Mutating a minibinder against an archaeal DUF1922 protein

The surface this binder starts out covering includes a stretch near the target's N-terminus and a mixed charged and nonpolar patch near its C-terminus. The target is a DUF1922 domain-containing protein from a Euryarchaeota archaeon. All structures and effects described here are model predictions, and none has been tested by experiment.

Target sequence: MSRYGLVLCPFCATPLAADLRKKSMTCVCGKSIDLLRLKPRFTSDSPSEVAEAVAQAKVQTTEGKMMKPSMSKPRSRIGRMALRAREIKDTRERLTYIALELTRLKGEFGVEELAKVHELLGKETPSDMLVMMRENGIVFESGKGKYRSV

Starting binder: SNLQKAQIIEMILDDLAEKMGHHPQALKGMKEVYEDRVAEIRNSKDPKHGGKGKKELIRKAEKRYEKNVKRKLQQMKDLVLKHMRDIIKTINRP

In silico complex, binder last:
């Protein structure tokens, strides 16, 4: 799950940029917002992308268009990510994408997660992928045998 | 609002601080891979790896490591510059 998101204040409907790792935030209206109860309308690991989404939402509310919370939960799979990774021709770029997506899906990963990617990708072995990721500075060790994308 | 701008700038700075913490740890991993590769070459019993062959392989491993470190340092510089540009853009929003 991405760290940042566009939320709407439940008290004044103002579009806000939120750090979704926090339990709450203060709206410009002064009210404290429970982020655990809200579903974000848009999420990203880039705070500037969320800032753009907030700006766009403010333009749309001026035009009378409302954005409303969604009840659906996001779904993602290592298999679908691996198929998209297969289309990336440059090896360093492909490994960067894999590390980023595994970090987003699992928080941290190791050879076991890379083995699942390898089953569909069919290129570098899981161990070779990890060595290449480390050698190129794509990942860091976040625990014993566990890694995260930078 | 200026309050929202301040909140967004704080988010950008927090994001930069977290990501900058990851790159030194990645550099440590890069050094470990390089050192393991050099040790593997030095301990090789492959007949094709005579003294001069090992020296050349170690030199190539060192050159690859230096290239990767230079790339990582440039990535760190680019990361800072990107976050600074995003802060300036936020300040300048109407």
């Amino acid at each position: 799950m991405s760290r940042y998101g566009l939320v709407l204040c439940p008290f004044c409907a103002t579009p806000l940029a939120a750090d979704l790792r926090k339990k709450s935030m203060t709206c410009v209206c002064g009210k404290s917002i429970d982020l655990l109860r809200l579903k974000p309308r848009f999420t990203s690991d880039s705070p500037s992308e969320v800032a753009e989404a907030v700006a766009q939402a403010k333009v749309q509310t001026t035009e009378g268009k409302m954005m409303k919370p969604s009840m659906s939960k996001p779904r993602s799979r290592i298999g679908r990510m691996a198929l998209r990774a297969r289309e990336i021709k440059d090896t360093r770029e492909r490994l960067t994408y894999i590390a980023l997506e595994l970090t987003r899906l699992k928080g941290e990963f190791g050879v076991e997660e890379l083995a699942k990617v390898h089953e569909l990708l069919g290129k570098e072995t899981p161990s070779d992928m990890l060595v290449m990721m480390r050698e190129n500075g794509i990942v860091f060790e976040s625990g014993k045998g566990k890694y995260r994308s930078v | 609002s200026n309050l929202q701008k301040a909140q967004i700038i704080e988010m950008i700075l927090d994001d930069l601080a977290e990501k900058m913490g990851h790159h030194p740890q990645a550099l440590k991993g890069m050094k470990e891979v390089y050192e393991d590769r050099v040790a593997e070459i030095r301990n090789s019993k492959d007949p094709k790896h005579g003294g001069k062959g090992k020296k050349e392989l170690i030199r190539k491993a060192e050159k690859r490591y230096e290239k990767n470190v230079k790339r990582k340092l440039q990535q760190m510089k680019d990361l800072v510059l990107k976050h600074m540009r995003d802060i300036i853009k936020t300040i300048n929003r109407p």

The target's N-terminal stretch includes Tyr4, Val28, Pro47 and Glu52. Its C-terminal patch offers Arg134 and Glu135 on a helix, Phe140 on a strand, and Gly137 and Val150 in loops. Mutations are always in the binder, and each variant is compared with the current lead, the best design so far.

1. Does L3I/R93E leave the binder's predicted affinity intact? Yes, it is about the same, and the lead is unchanged. Near the binder's ends, Leu3 rests against target Val28 and Arg93 forms a salt bridge with target Glu52. Neither replacement holds a steady contact, which suggests that these peripheral interactions contribute little.

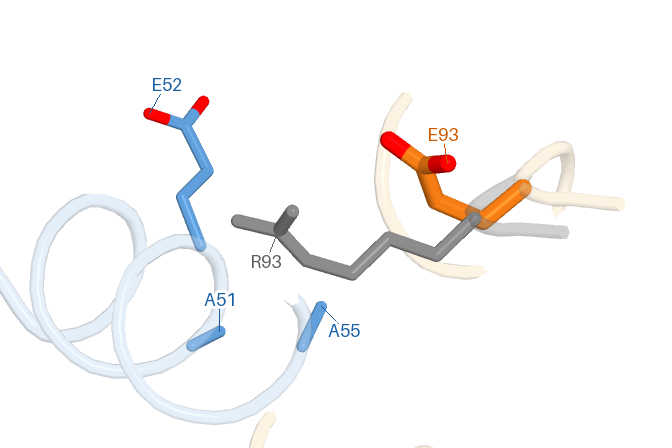
R93E near target Ala51, Glu52 and Ala55, with the old side chain gray, the new one orange and target residues blue. The close-ups each come from a single predicted structure, whose polar contacts are dashed; the text counts only contacts that most of the models share.

2. Is D86V worth pursuing for binding? No, it is predicted to bind worse and is dropped. Asp86, in the binder's second helix, lies against target Ser48 and hydrogen-bonds to it. Valine keeps the touch but cannot make the bond, a plausible reason for the loss.

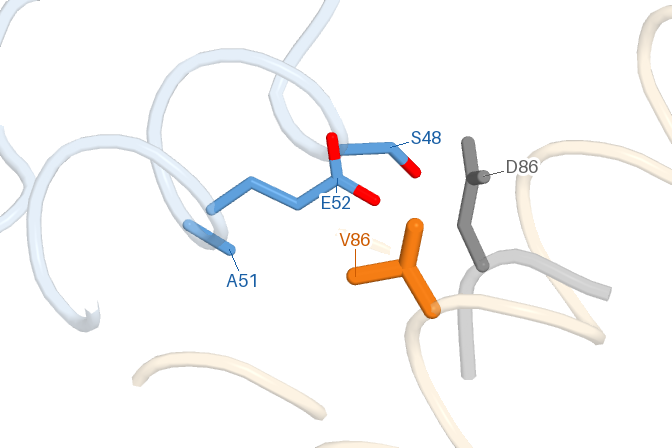
D86V beside target Ser48, Ala51 and Glu52.

3. Say whether K72R raises predicted binding. It doesn't; binding is flat in the model, so Lys72 stays. Both side chains hydrogen-bond from the second helix to the backbone of target Gly137. Arginine packs against target Val150 instead of Gly137, while binder His23 loses Val150 and binder Ala26 loses Gly137, apparently an even trade.

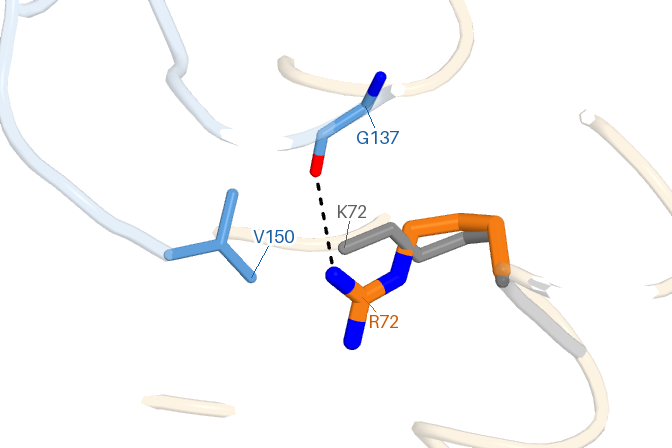
K72R with target Gly137 and Val150.

4. Does R93L preserve the modelled affinity? Yes, it holds about level, and the lead stands. Leucine gives up the salt bridge to target Glu52 and finds no lasting contact. This single mutation supports the idea that the charge on the binder's tail is dispensable.

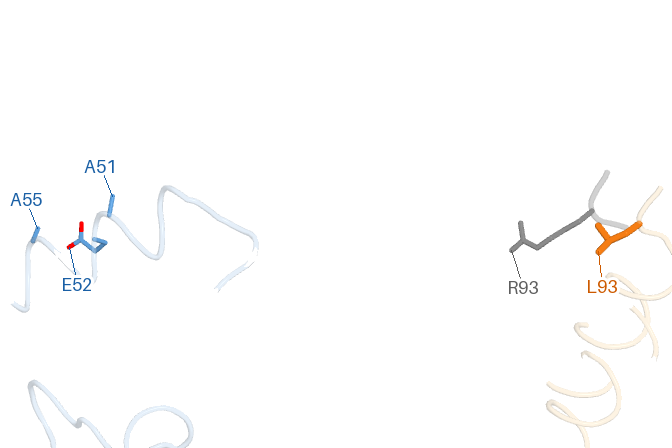
R93L near target Ala51, Glu52 and Ala55.

5. Is K72H worth pursuing? Not for binding, which is predicted to be much the same, so it is set aside. Histidine still touches target Gly137 but lacks lysine's backbone hydrogen bond. Binder Ala26 also loses Gly137, and binder Asp14 comes near the like-charged target Asp19. The hydrogen bond does not seem essential.

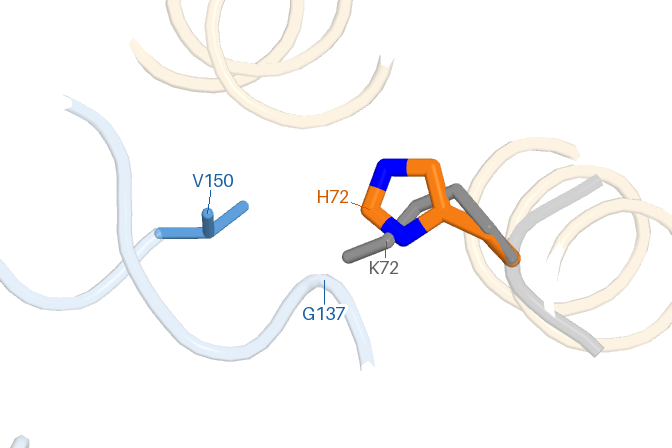
K72H with target Gly137 and Val150.

6. Say whether Q7E/K72E raises predicted binding. It doesn't; it lowers it sharply, and the pair is discarded. In the lead, binder Gln7 and Lys72 hydrogen-bond to the backbones of target Thr26 and Gly137, respectively. The variant has no reliable placement on the target. Glutamate cannot donate such bonds and adds negative charge, but either mutation could be responsible.

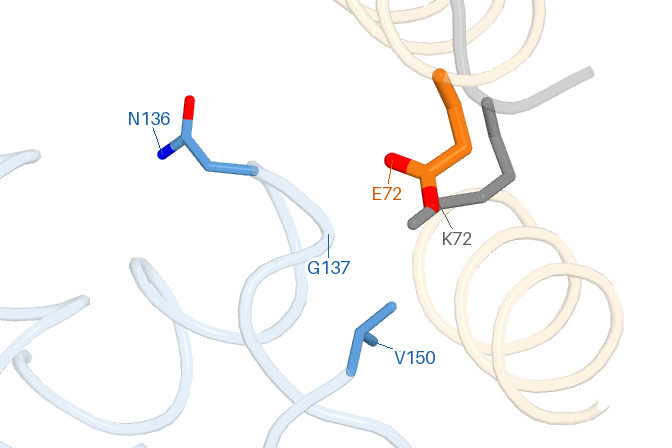
K72E near target Asn136, Gly137 and Val150.

7. Does K89R leave the computed affinity intact? Yes, it hardly moves, and Lys89 is retained. This lysine, late in the binder's second helix, pairs with target Glu52, whereas arginine makes no steady contact despite having the same charge. Again, a salt bridge to Glu52 looks optional.

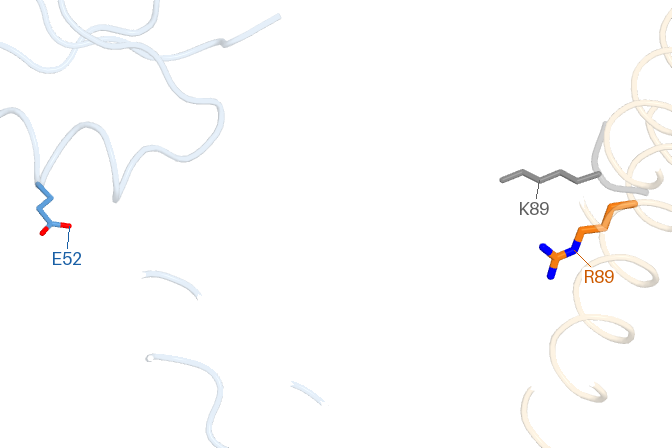
K89R near target Glu52.

8. Is M11I worth pursuing for binding? Yes, it is predicted to bind better and becomes the current lead. Met11, in the binder's first helix, packs against target Tyr4, Ala17 and Pro47. The shorter, branched isoleucine keeps none of these steadily, so the contacts do not explain the gain.

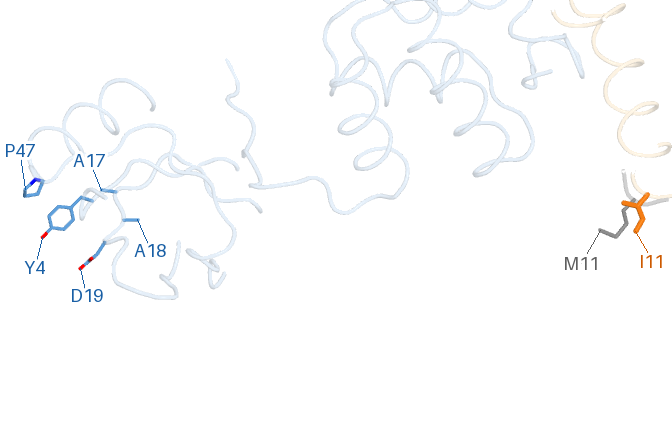
M11I with target Tyr4, Ala17, Ala18, Asp19 and Pro47.

9. Say whether G29A/R64Q raises modelled binding. It doesn't; it lowers it greatly, and the lead stands. Binder Gly29 only grazes target Arg134, while binder Arg64 lies against target Glu135 and forms a salt bridge with it. The variant cannot be placed with confidence. Crowding by the new methyl group, loss of the charge pair, or both may be at work.

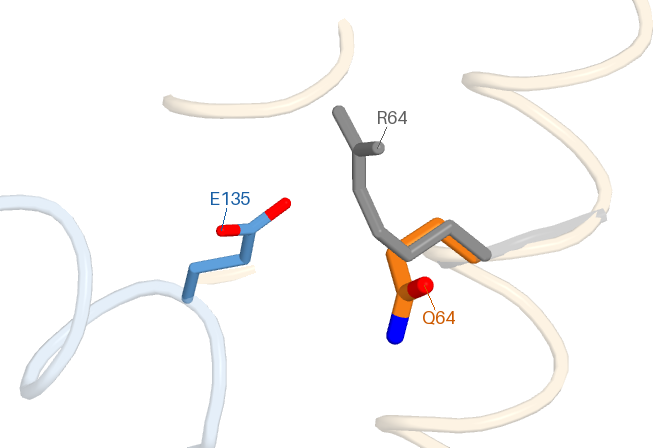
R64Q near target Glu135, with the variant laid onto the earlier design's pose.

10. Does G29S leave predicted affinity intact? No, it drops, so Gly29 stays. Where glycine in the first helix scarcely meets target Arg134, serine packs against it and adds a hydrogen bond. That the extra contact does not pay suggests there is little room for a side chain here, which would also fit the alanine variant.

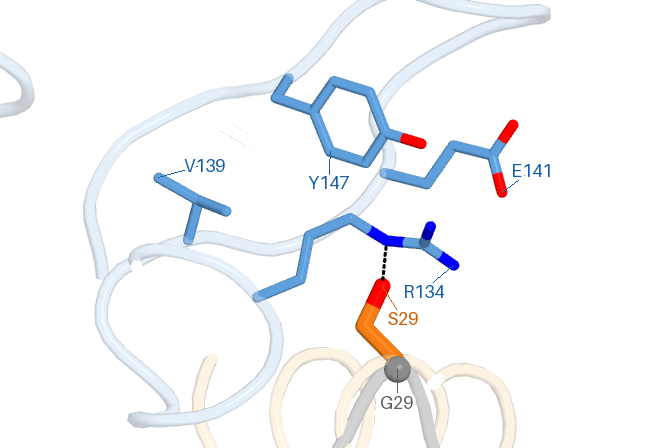
G29S among target Arg134, Val139, Glu141 and Tyr147.

11. Is P24L/Q25I worth pursuing for binding? Yes, it is predicted to bind far better and takes over as the lead. Binder position 24 has no steady target contact before or after, while Ile25 replaces glutamine against target Phe140. The pose shifts: binder Ala26 moves from target Gly137 to Phe140, and binder His22 leaves target Val150. A nonpolar side chain should suit the aromatic ring, and removing proline may steady the first helix, but the two effects cannot be separated.

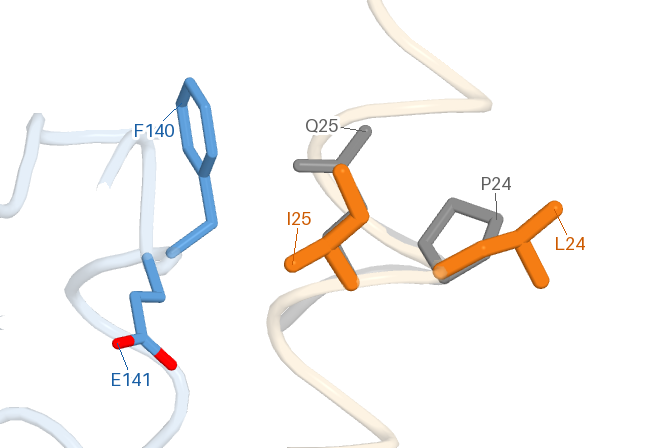
Q25I and P24L beside target Phe140 and Glu141.

12. Say whether A26L raises predicted binding. It doesn't; it lowers it steeply, and Ala26 is kept. The binder's small alanine now sits against target Phe140, and with leucine the model finds no convincing bound arrangement. The space is probably too tight for a larger side chain, even a nonpolar one.

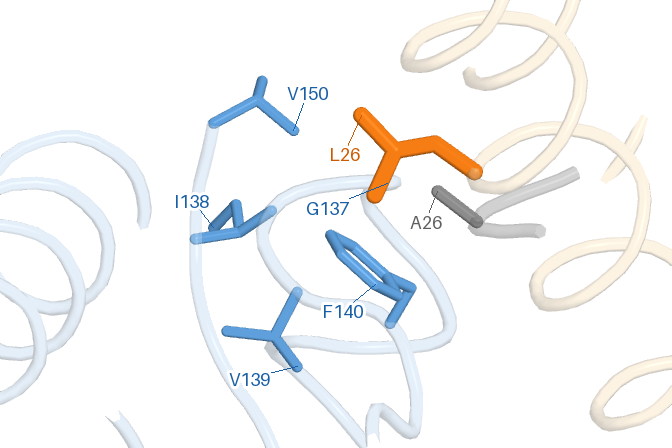
A26L with target Gly137, Ile138, Val139, Phe140 and Val150.

13. Does N68W/K72L preserve the computed affinity? No, it falls a long way, and the pair is dropped. From the binder's second helix, Asn68 and Lys72 hydrogen-bond to the backbones of target Glu135 and Gly137, respectively. The variant has no dependable pose. Bulky, largely nonpolar side chains may suit this exposed backbone poorly, though neither mutation is tested alone.

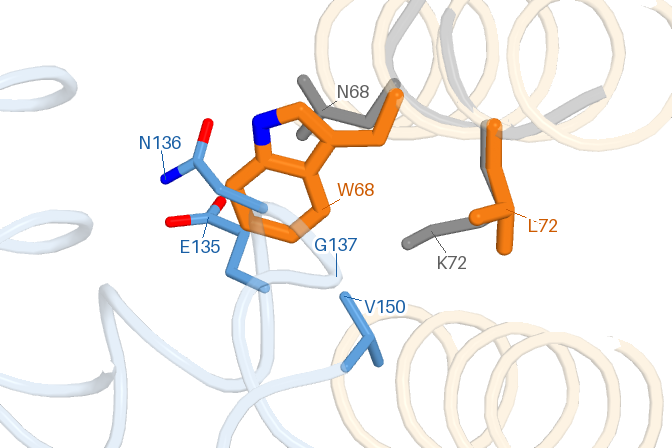
N68W and K72L near target Glu135, Asn136, Gly137 and Val150, with the variant laid onto the earlier design's pose.

14. Is I25T/E32P worth pursuing for binding? No, it is predicted to bind worse, and the lead stands. Threonine still meets target Phe140, but offers less nonpolar surface. Proline removes binder Glu32's salt bridge to target Arg134, along with its closeness to the like-charged target Glu141, and may distort the helix. Either mutation could account for the drop. Binder Gln4 and Gln7 regain starting contacts with target Pro15, Val28 and Thr26, evidently without making up for it.

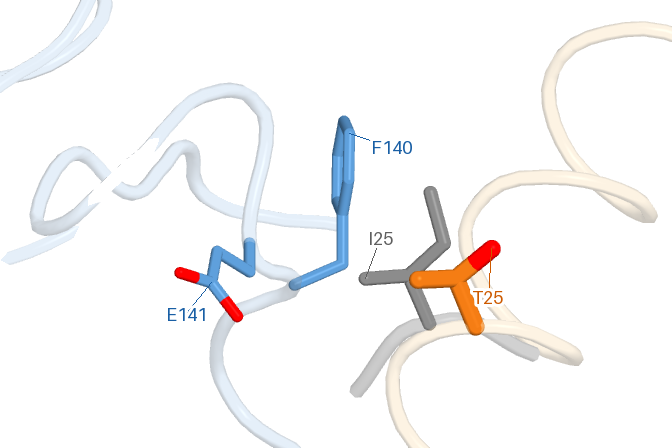
I25T beside target Phe140 and Glu141, with the old binder laid onto the new pose.

15. Say whether H22N/V33Q raises modelled binding. It doesn't; it lowers it by a wide margin, and both are discarded. Binder Asn22 touches target Phe140 as histidine does. Binder Val33 packs against target Arg134 and Glu135, while glutamine packs against Val131 and Glu135 and hydrogen-bonds to Arg134. A smaller partner for the ring or a long polar side chain in valine's place could each be costly.

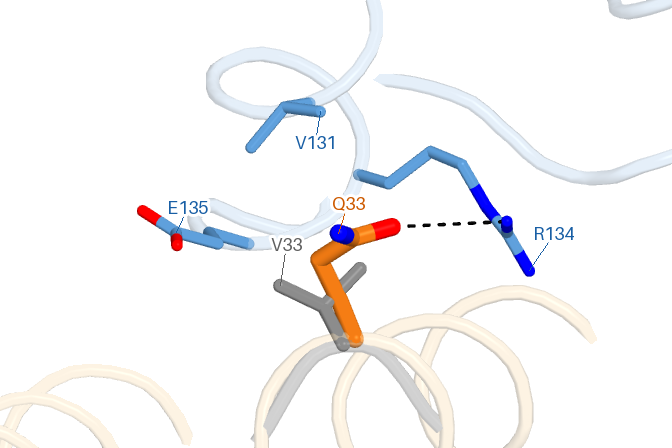
V33Q with target Val131, Arg134 and Glu135.

16. Does Q4N leave predicted affinity intact? No, it actually increases, and this variant becomes the lead. By now Gln4, in the binder's N-terminal loop, has no steady contact with the target, and the shorter asparagine has none either. The contacts offer no explanation.

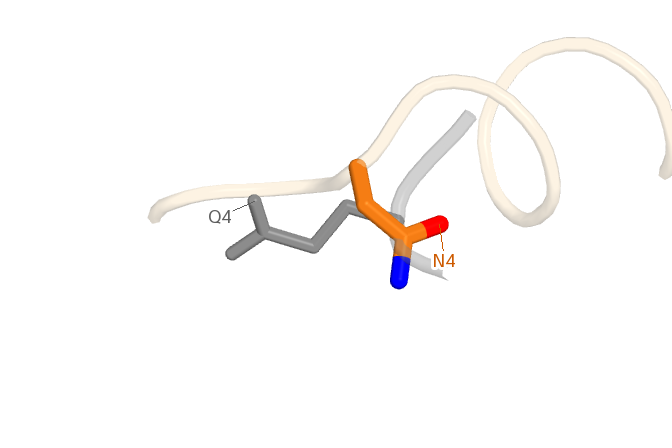
Q4N, with no target residue close enough to be drawn.

17. Is H22W worth pursuing? Not for binding, which is computed to be about the same, so His22 stays. Tryptophan keeps histidine's contact with target Phe140 and also reaches target Val150. This spot on the first helix seems to accept a larger ring without rewarding it.

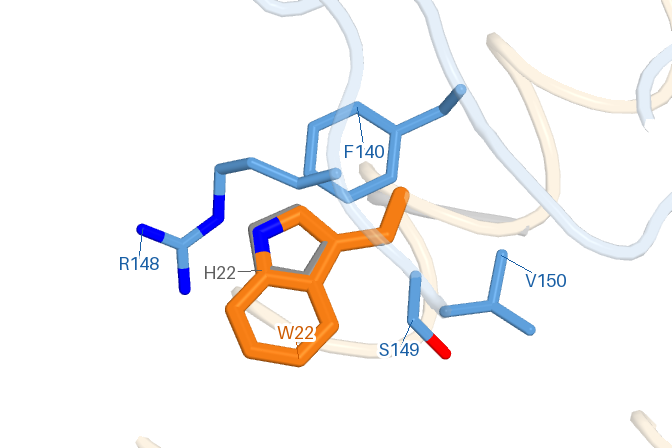
H22W with target Phe140, Arg148, Ser149 and Val150.

18. Say whether V33I raises predicted binding. It doesn't; it lowers it, and Val33 is kept. Isoleucine retains valine's packing against target Arg134 and Glu135 and extends to target Val131. Glutamine also reaches Val131 in a weaker variant, so extra length here may crowd the target helix.

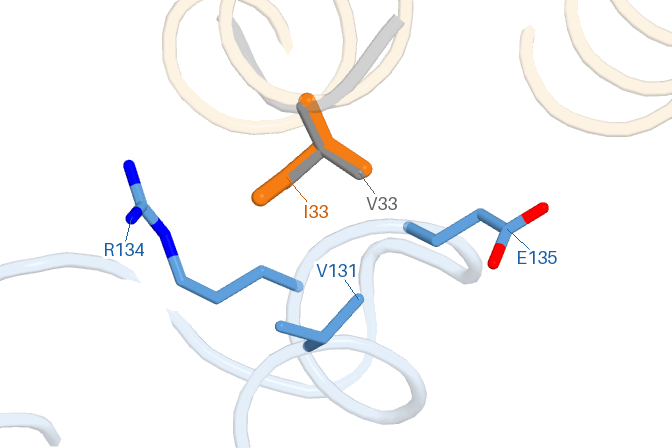
V33I with target Val131, Arg134 and Glu135.

The best design overall carries Q4N/M11I/P24L/Q25I. It is predicted to bind far better than the start, with a confidently modelled interface.

Final binder: SNLNKAQIIEIILDDLAEKMGHHLIALKGMKEVYEDRVAEIRNSKDPKHGGKGKKELIRKAEKRYEKNVKRKLQQMKDLVLKHMRDIIKTINRP

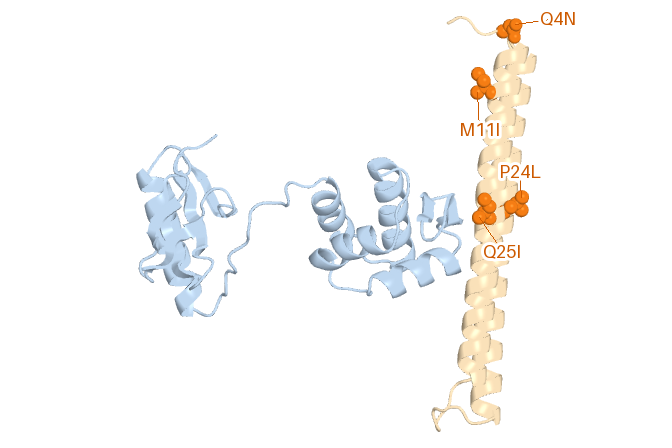
The whole final complex, with the target pale blue, the binder pale orange and side chains that differ from the start as orange spheres.

The predictions favor a binder centered on the target's C-terminal patch; the final design has no steady contacts with the N-terminal stretch. Target Phe140 is met by a ring at binder position 22, nonpolar Ile25 and small Ala26, with Leu24 in place of proline alongside. Binder His23 and Met30 cover target Val150 and Gly137. Against the target helix, the model prefers glycine at binder position 29 and compact valine at 33.

Polar binder residues complete the interface. Glu32 pairs with target Arg134, Arg64 pairs with target Glu135, and Asn68 and Lys72 bond to the target backbone. The first three are changed only in paired mutations, so their individual worth is uncertain, and position 72 also tolerates arginine or histidine. Binder Lys67 and Arg71 remain near the like-charged target Arg92, an arrangement no variant tests.

The predictions argue against enlarging binder positions 26, 29 and 33, and against replacing several of these polar contacts at once. At those three positions a close fit appears to matter most, and the added contacts at 29 and 33 come with weaker predicted binding.